Client: The target is an ADF-H domain-containing protein from Oryzias, possibly just one domain of it.

Target sequence: MTVKMTSVAKNMIGEIYSTANNGDQSERLRFVVLEYINGQIDVTVVFRQTELDGKDVFTFFQSLLEPKRARFILYDCHFQTKDSRRRKELVLVTWIPQSAASDQLSACIILRKPFHRLLPGIKLELQLKEPVSRNYFGQQLGKDVIRVEEKDISS

Starting minibinder: MEEAKRELSRRGTYRLERLAENRYRIEQRDFSGKRYRMEFFAKSSSSSLAYKISLFLRLYFNQ

Predicted complex (target, then binder):
Amino acid sequence: MTVKMTSVAKNMIGEIYSTANNGDQSERLRFVVLEYINGQIDVTVVFRQTELDGKDVFTFFQSLLEPKRARFILYDCHFQTKDSRRRKELVLVTWIPQSAASDQLSACIILRKPFHRLLPGIKLELQLKEPVSRNYFGQQLGKDVIRVEEKDISS
Amino acid sequence: MEEAKRELSRRGTYRLERLAENRYRIEQRDFSGKRYRMEFFAKSSSSSLAYKISLFLRLYFNQ
Repeated sequence: MTVKMTSVAKNMIGEIYSTANNGDQSERLRFVVLEYINGQIDVTVVFRQTELDGKDVFTFFQSLLEPKRARFILYDCHFQTKDSRRRKELVLVTWIPQSAASDQLSACIILRKPFHRLLPGIKLELQLKEPVSRNYFGQQLGKDVIRVEEKDISS
Repeated sequence: MEEAKRELSRRGTYRLERLAENRYRIEQRDFSGKRYRMEFFAKSSSSSLAYKISLFLRLYFNQ
């Protein structure tokens, strides 16, 4: 199966991959939101760090889980492990809520695995049918995770 | 579209800029001077743009 993507989608995916480990962190991408549009994966909106200043980034992620739209979200998730190290991981979220249009749902369900295979270095893909808590998300990141987006998770 | 622009104007000043074909940036400055910004991709039709402006308002102003 061939996964079709627009050139804009490829460019935005490339940009979030090149998350700066140096330079201006304020303009780095934290979210890339993609949907199946006109027979291919295309980007709908992106969010950069400076656009999220003063916000709880995890609750902002939750706001992207619209109940009537199926989508892929690339999320540069910042978290802390028990050794107090700050970590970052790019997560593929496949959002497939029951209230989405059936063609959008089918596209996301069919395309999630081949799309994930095009994303080397992304170890975690989460298929979500309903919103999830910070605790649940942190547990999926790893058993040693104690904070997600600067807030403690309970176990 | 005109209702979405009115909602933006009620909260301060705004700028909707086309960066490239189907690529836009909305910026808003509220009355306290706080800045909000979103980059999005949409067809140039009035309905496509209005939807994205409404998304911006929901995400940053709970509208």

Consultant: All structures and effects on binding here are computed estimates, untested by experiment.

Client: What does S9R do in the binder's first helix?

Consultant: It scores about level with the starting sequence, which remains the parent. Neither serine nor the longer, charged arginine makes lasting contact with the target.

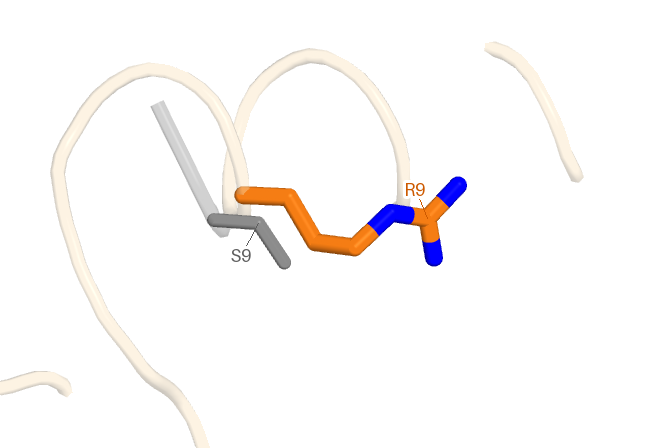
S9R has no target residue near enough to draw; close-ups show old side chains in gray, new ones in orange and target residues in blue. The close-ups each come from a single predicted structure, whose polar contacts are dashed; the text follows the consensus of the predictions, so the two can differ.

Client: What about E39W, in the third strand?

Consultant: The calculation strongly disfavors it. The binder's Glu39 forms a backbone hydrogen bond with target Val46, rests against that residue and makes a salt bridge to target Arg48. With tryptophan, the binder has no reliable placement. Losing the negative charge and adding a bulky ring could both contribute.

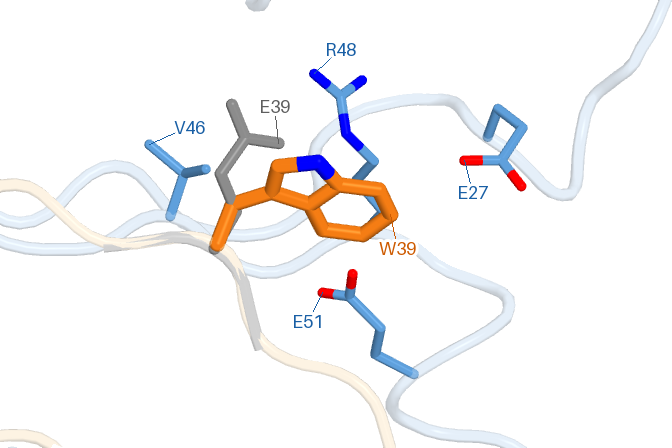
E39W, overlaid on the earlier pose, with target Glu27, Val46, Arg48 and Glu51.

Client: And S45T in a loop, with Y51D in the second helix?

Consultant: This design scores above the parent sequence and replaces it. Binder position 45 has no steady contact either way, while Asp51 gives up the tyrosine's contact with target Arg69. Elsewhere, the binder's Lys52 trades a hydrogen bond to the backbone of target Thr44 for packing against that residue, and its Tyr60 loses touch with target Phe47. These contacts do not explain the gain, and neither mutation can be credited alone.

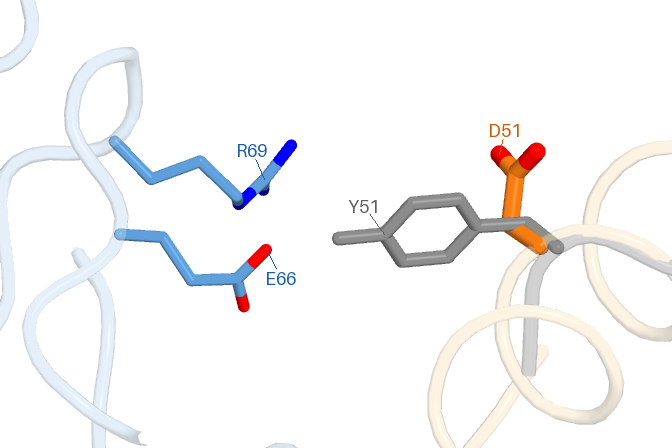
Y51D with target Glu66 and Arg69.

Client: How does Y60F fare, at the end of the second helix?

Consultant: It is favored, and joins S45T and Y51D in the parent sequence. The binder's Tyr60 lies against target Lys55 and Phe60 and hydrogen-bonds to the backbone of target Glu51. Phenylalanine loses that bond, keeps the other two contacts and reaches target Phe47. Without the hydroxyl, the ring probably settles better into this largely nonpolar patch.

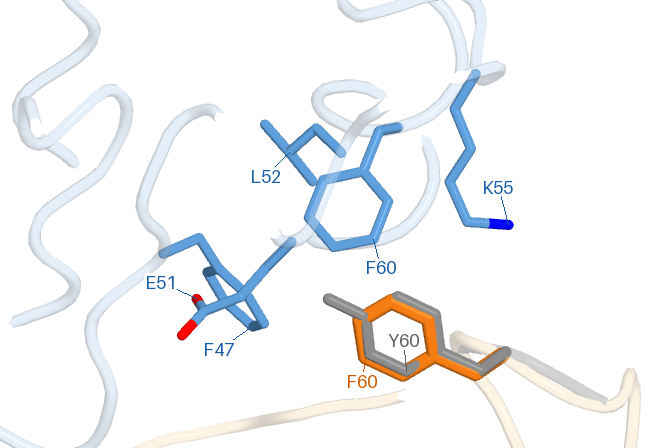
Y60F with target Phe47, Glu51, Leu52, Lys55 and Phe60.

Client: What happens with N22R, in a binder loop?

Consultant: The result is essentially unchanged, so the parent stays. Arginine forms a salt bridge to target Asp42 where asparagine has no regular partner. An exposed ion pair may gain little, since water already solvates both charges.

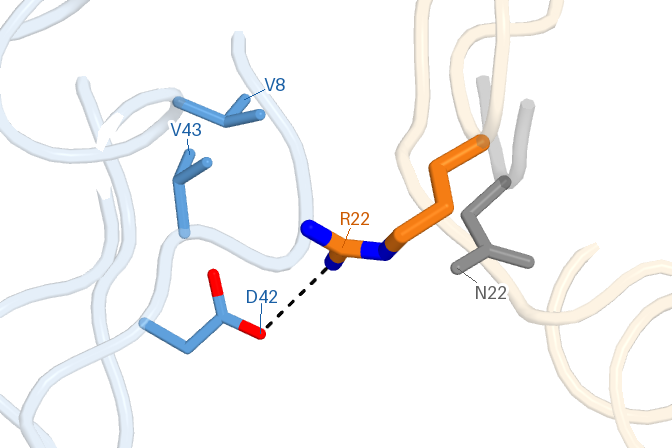
N22R with target Val8, Asp42 and Val43.

Client: Take E27L and Y36H, in the second and third strands.

Consultant: Together they score below the parent and are dropped. Neither binder position holds a contact with the target before or after, so the interface offers no explanation. An effect on the binder's own sheet is possible.

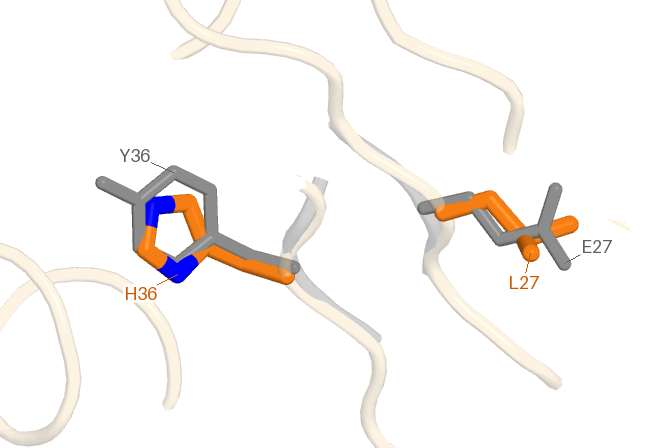
E27L and Y36H, with no target residue close enough to show.

Client: And Q63D, at the binder's C-terminus?

Consultant: The calculation is indifferent, and the parent is kept. Neither glutamine nor the negatively charged aspartate engages the target steadily.

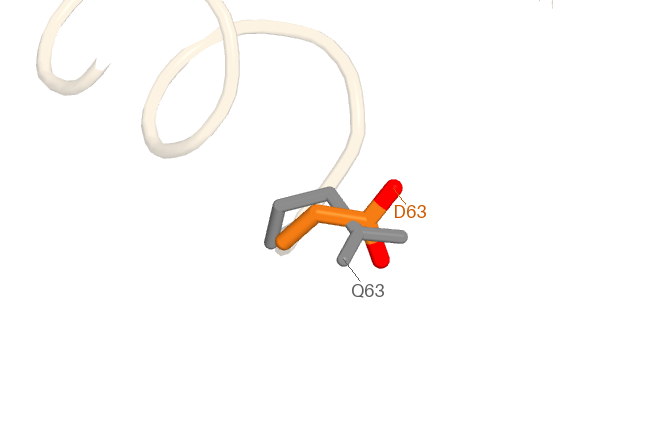
Q63D, with no target residue within drawing range.

Client: How about M38I with F60K?

Consultant: That pair scores far below the parent. The binder's Met38, in the third strand, touches target Val45 and Phe47, and its Phe60 meets target Phe47, Lys55 and Phe60. The mutant cannot be placed with confidence. Isoleucine is less flexible than methionine, and lysine brings charge to a nonpolar patch near target Lys55, so either could be responsible.

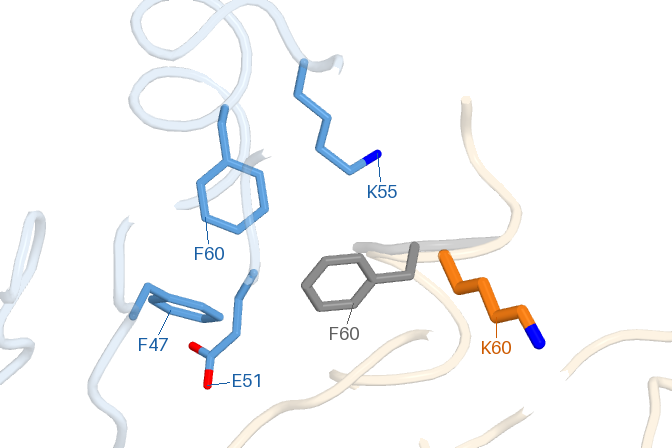
F60K, superimposed on the earlier pose, with target Phe47, Glu51, Lys55 and Phe60.

Client: What of M38F with L59V?

Consultant: It is heavily disfavored. In the parent, the binder's Leu59 reaches from the second helix to target Phe47, Phe60, Ser63 and Leu64, sharing Phe47 with binder Met38. No dependable arrangement emerges for the mutant. Both replacements are hydrophobic, which suggests shape matters: phenylalanine may crowd the site, or valine may fall short.

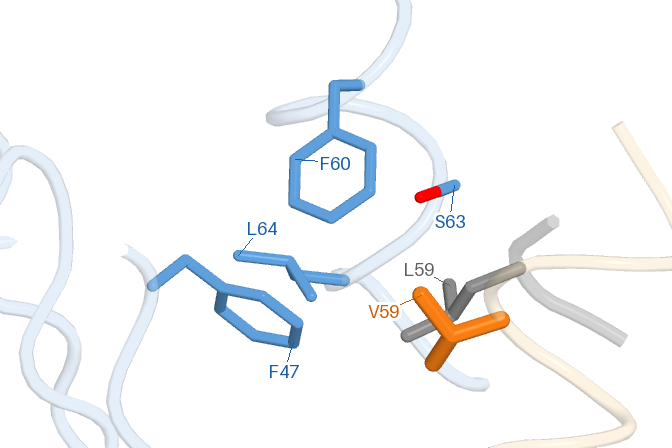
L59V with target Phe47, Phe60, Ser63 and Leu64.

Client: Suppose we combine R37K and F60V.

Consultant: The design falls far below the parent. The binder's Arg37, in the third strand, makes salt bridges to target Glu27 and Glu51, despite the nearby positive charge of target Arg48. The mutant's position on the target is uncertain. Lysine keeps the charge but may not span both glutamates, while valine lacks the broad ring of binder Phe60. Their effects cannot be separated.

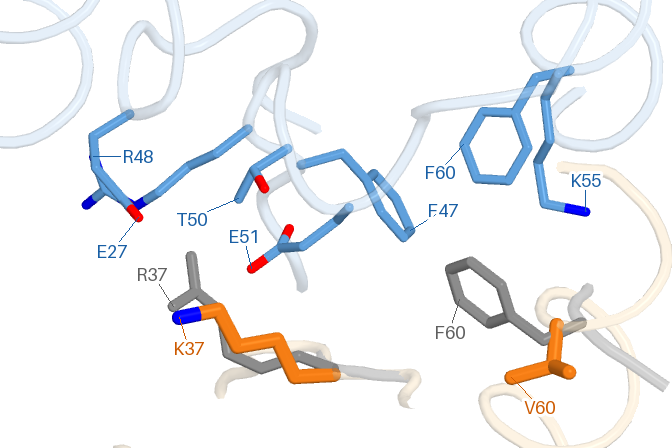
R37K and F60V, laid over the earlier pose, with target Glu27, Phe47, Arg48, Thr50, Glu51, Lys55 and Phe60.

Client: What does F41L do by itself?

Consultant: It is strongly disfavored. The binder's Phe41, in the third strand, nestles among target Val8, Met12, Val43, Thr44 and Val46, and forms a backbone hydrogen bond with Thr44. With leucine, the model finds no trustworthy pose. A smaller aliphatic side chain probably cannot cover this hydrophobic surface as the flat ring does.

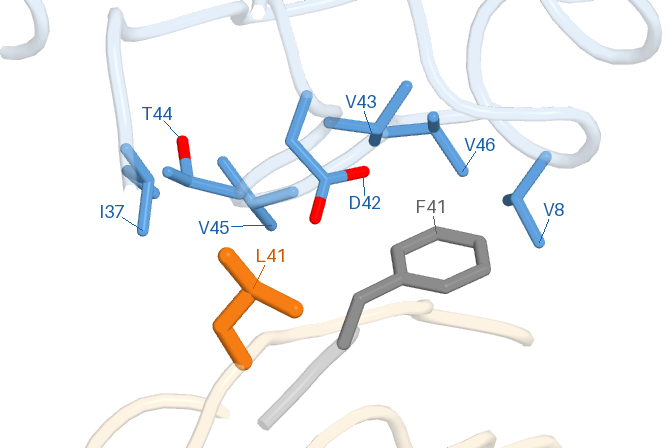
F41L with target Val8, Ile37 and Asp42 through Val46.

Client: And F40Y together with F60L?

Consultant: They score well below the parent, a large loss. The binder's Phe40 sits against target Val45, and its Phe60 against target Phe47, Lys55 and Phe60, but the mutant's contacts cannot be established. A polar hydroxyl beside Val45 or the missing ring at binder position 60 might be the cause.

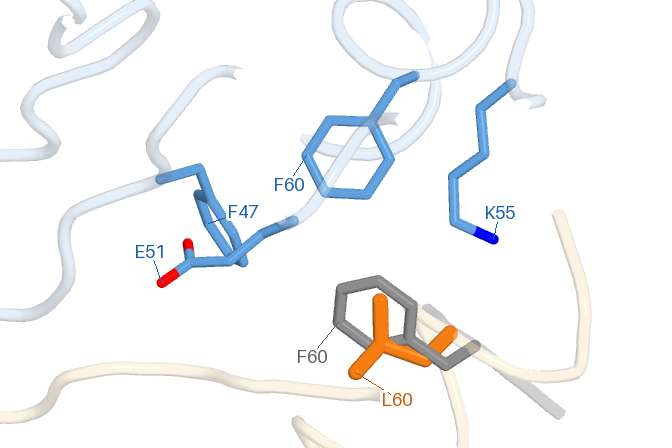
F60L with target Phe47, Glu51, Lys55 and Phe60.

Client: What about E17T, in the first strand?

Consultant: It roughly ties with the parent and is not adopted. Threonine generally suits strands, but neither it nor the original glutamate has a stable contact with the target.

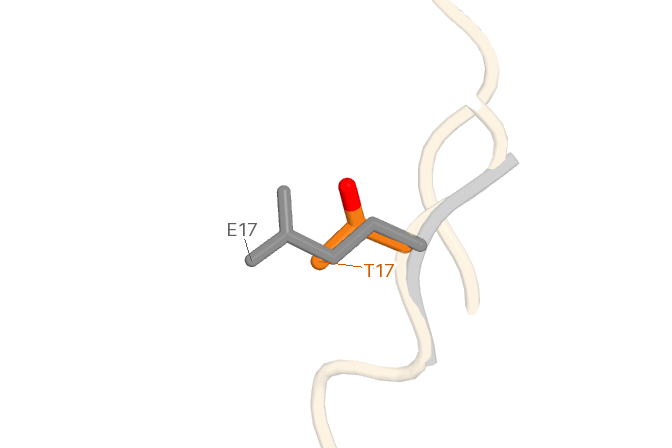
E17T, with no target residue nearby to draw.

Client: How do R37N and F41W fare together?

Consultant: The calculation disfavors them by a wide margin, and the binding mode becomes unclear. Asparagine is short and neutral, an unlikely substitute for binder Arg37 between target Glu27 and Glu51. Tryptophan may be too large for the site binder Phe41 fills by target Val8 and Met12. Aromaticity could still be tolerated there, since this pair does not isolate it.

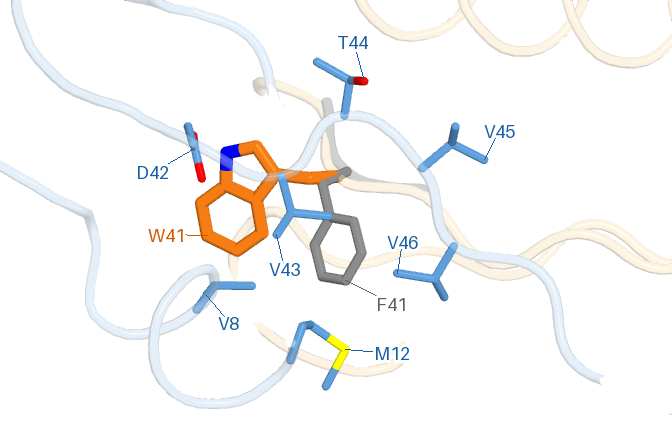
F41W with target Val8, Met12 and Asp42 through Val46.

Client: Consider F40Y with the loop mutation K43L.

Consultant: This scores far below the parent. Binder Tyr40 only grazes target Thr44 and Val45, where phenylalanine sits firmly against Val45, and Leu43 loses the lysine's faint contact with target Asn38. Binder Lys52 also leaves target Thr44, while Arg58 gains a hydrogen bond to the backbone of target Ser63. The hydroxyl may disturb packing along the strand, though F40Y never appears alone.

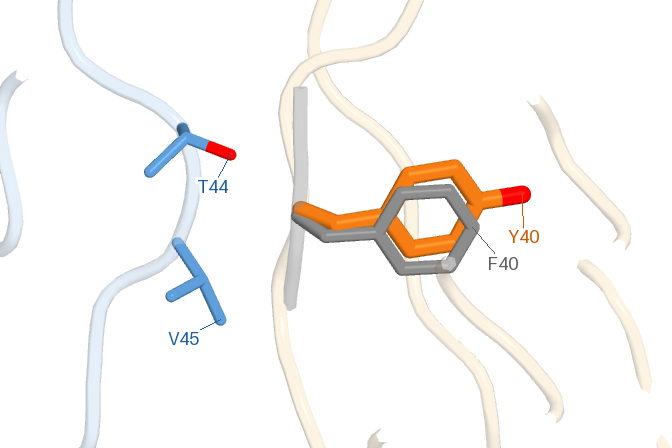
F40Y with target Thr44 and Val45.

Client: What is the effect of L59A?

Consultant: It is sharply disfavored. Of the leucine's partners on the target, Phe47, Phe60, Ser63 and Leu64, alanine keeps only Phe60. Binder Leu55 picks up a contact with target Val45, but that does not compensate. The methyl group likely leaves a hydrophobic hollow underfilled.

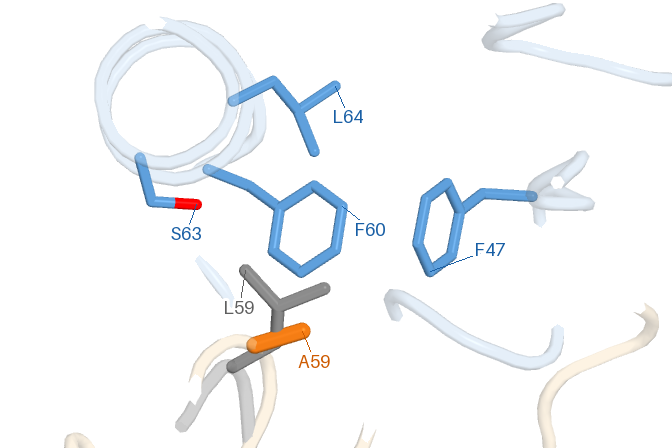
L59A with target Phe47, Phe60, Ser63 and Leu64.

Client: And S46P, at the start of the second helix?

Consultant: It scores much like the parent, which is retained. Neither residue keeps in contact with the target, and proline is often tolerated in a helix's first turn.

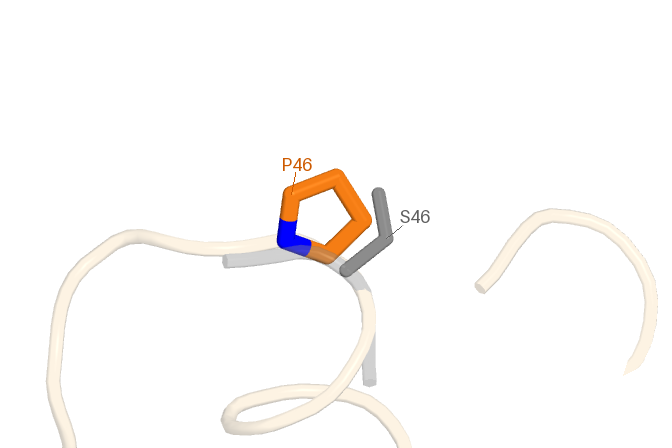
S46P, with no target residue close enough to appear.

Client: What happens with R37Y and E39D?

Consultant: The pair lands far below the parent. Binder Tyr37 still touches target Glu51 and adds a hydrogen bond to Thr50, but the salt bridges to Glu27 and Glu51 are gone. Binder Asp39 keeps the backbone bond to target Val46 while losing both the packing there and the salt bridge to Arg48, presumably because it is shorter. New contacts from binder Arg58 to target Ser63 and Glu66 do not offset this. The loss of charge pairing is a plausible cause, though neither mutation is isolated.

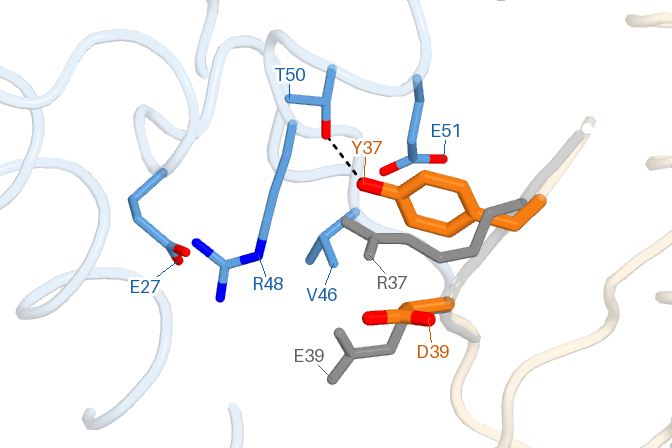
R37Y and E39D with target Glu27, Val46, Arg48, Thr50 and Glu51.

Client: How about E39Q with L59Q?

Consultant: The calculation strongly disfavors this design and yields no credible placement. Glutamine at binder position 39 has glutamate's length but no charge to pair with target Arg48. At position 59 it brings a polar amide to the site leucine fills among target Phe47, Phe60 and Leu64. Either could account for the drop.

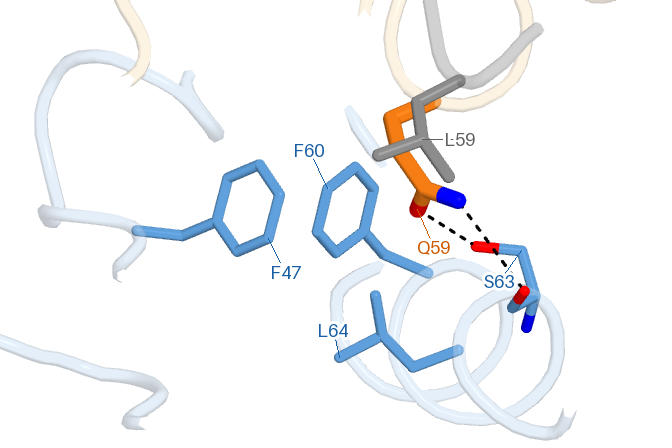
L59Q with target Phe47, Phe60, Ser63 and Leu64.

Client: Which design is best overall?

Consultant: The one carrying S45T, Y51D and Y60F. It scores far above the starting sequence, and its interface is predicted with confidence.

Final sequence: MEEAKRELSRRGTYRLERLAENRYRIEQRDFSGKRYRMEFFAKSTSSSLADKISLFLRLFFNQ

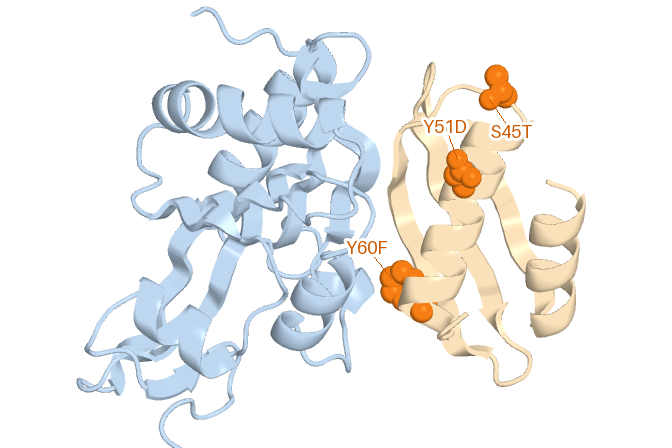
The final complex, with the target in pale blue, the binder in pale orange and side chains that differ from the start as orange spheres.

Client: What does this target want from a binder?

Consultant: The predictions favor a binder strand that pairs with the target's backbone at Thr44 and Val46, with hydrophobic side chains on both faces. Binder Phe41 covers the patch around target Val8 and Met12, while Met38 and Phe40 meet target Val45. From the second helix, Leu59 and Phe60 fill the area around target Phe47 and Phe60, with phenylalanine preferred over tyrosine at binder position 60.

Long charged side chains complete the modeled interface: binder Arg37 with target Glu27 and Glu51, Glu39 with target Arg48, and Arg58 with target Glu66, although position 58 is never varied.

The clearest things to avoid are shrinking binder Phe41 or Leu59 and putting tryptophan at 39, each disfavored alone. Paired mutations also caution against replacing Arg37, Met38, Phe40 or Phe60, or shortening or neutralizing Glu39, with less certainty about each. The mutations at binder positions 9, 17, 22, 46 and 63 make little predicted difference, even when one adds a salt bridge.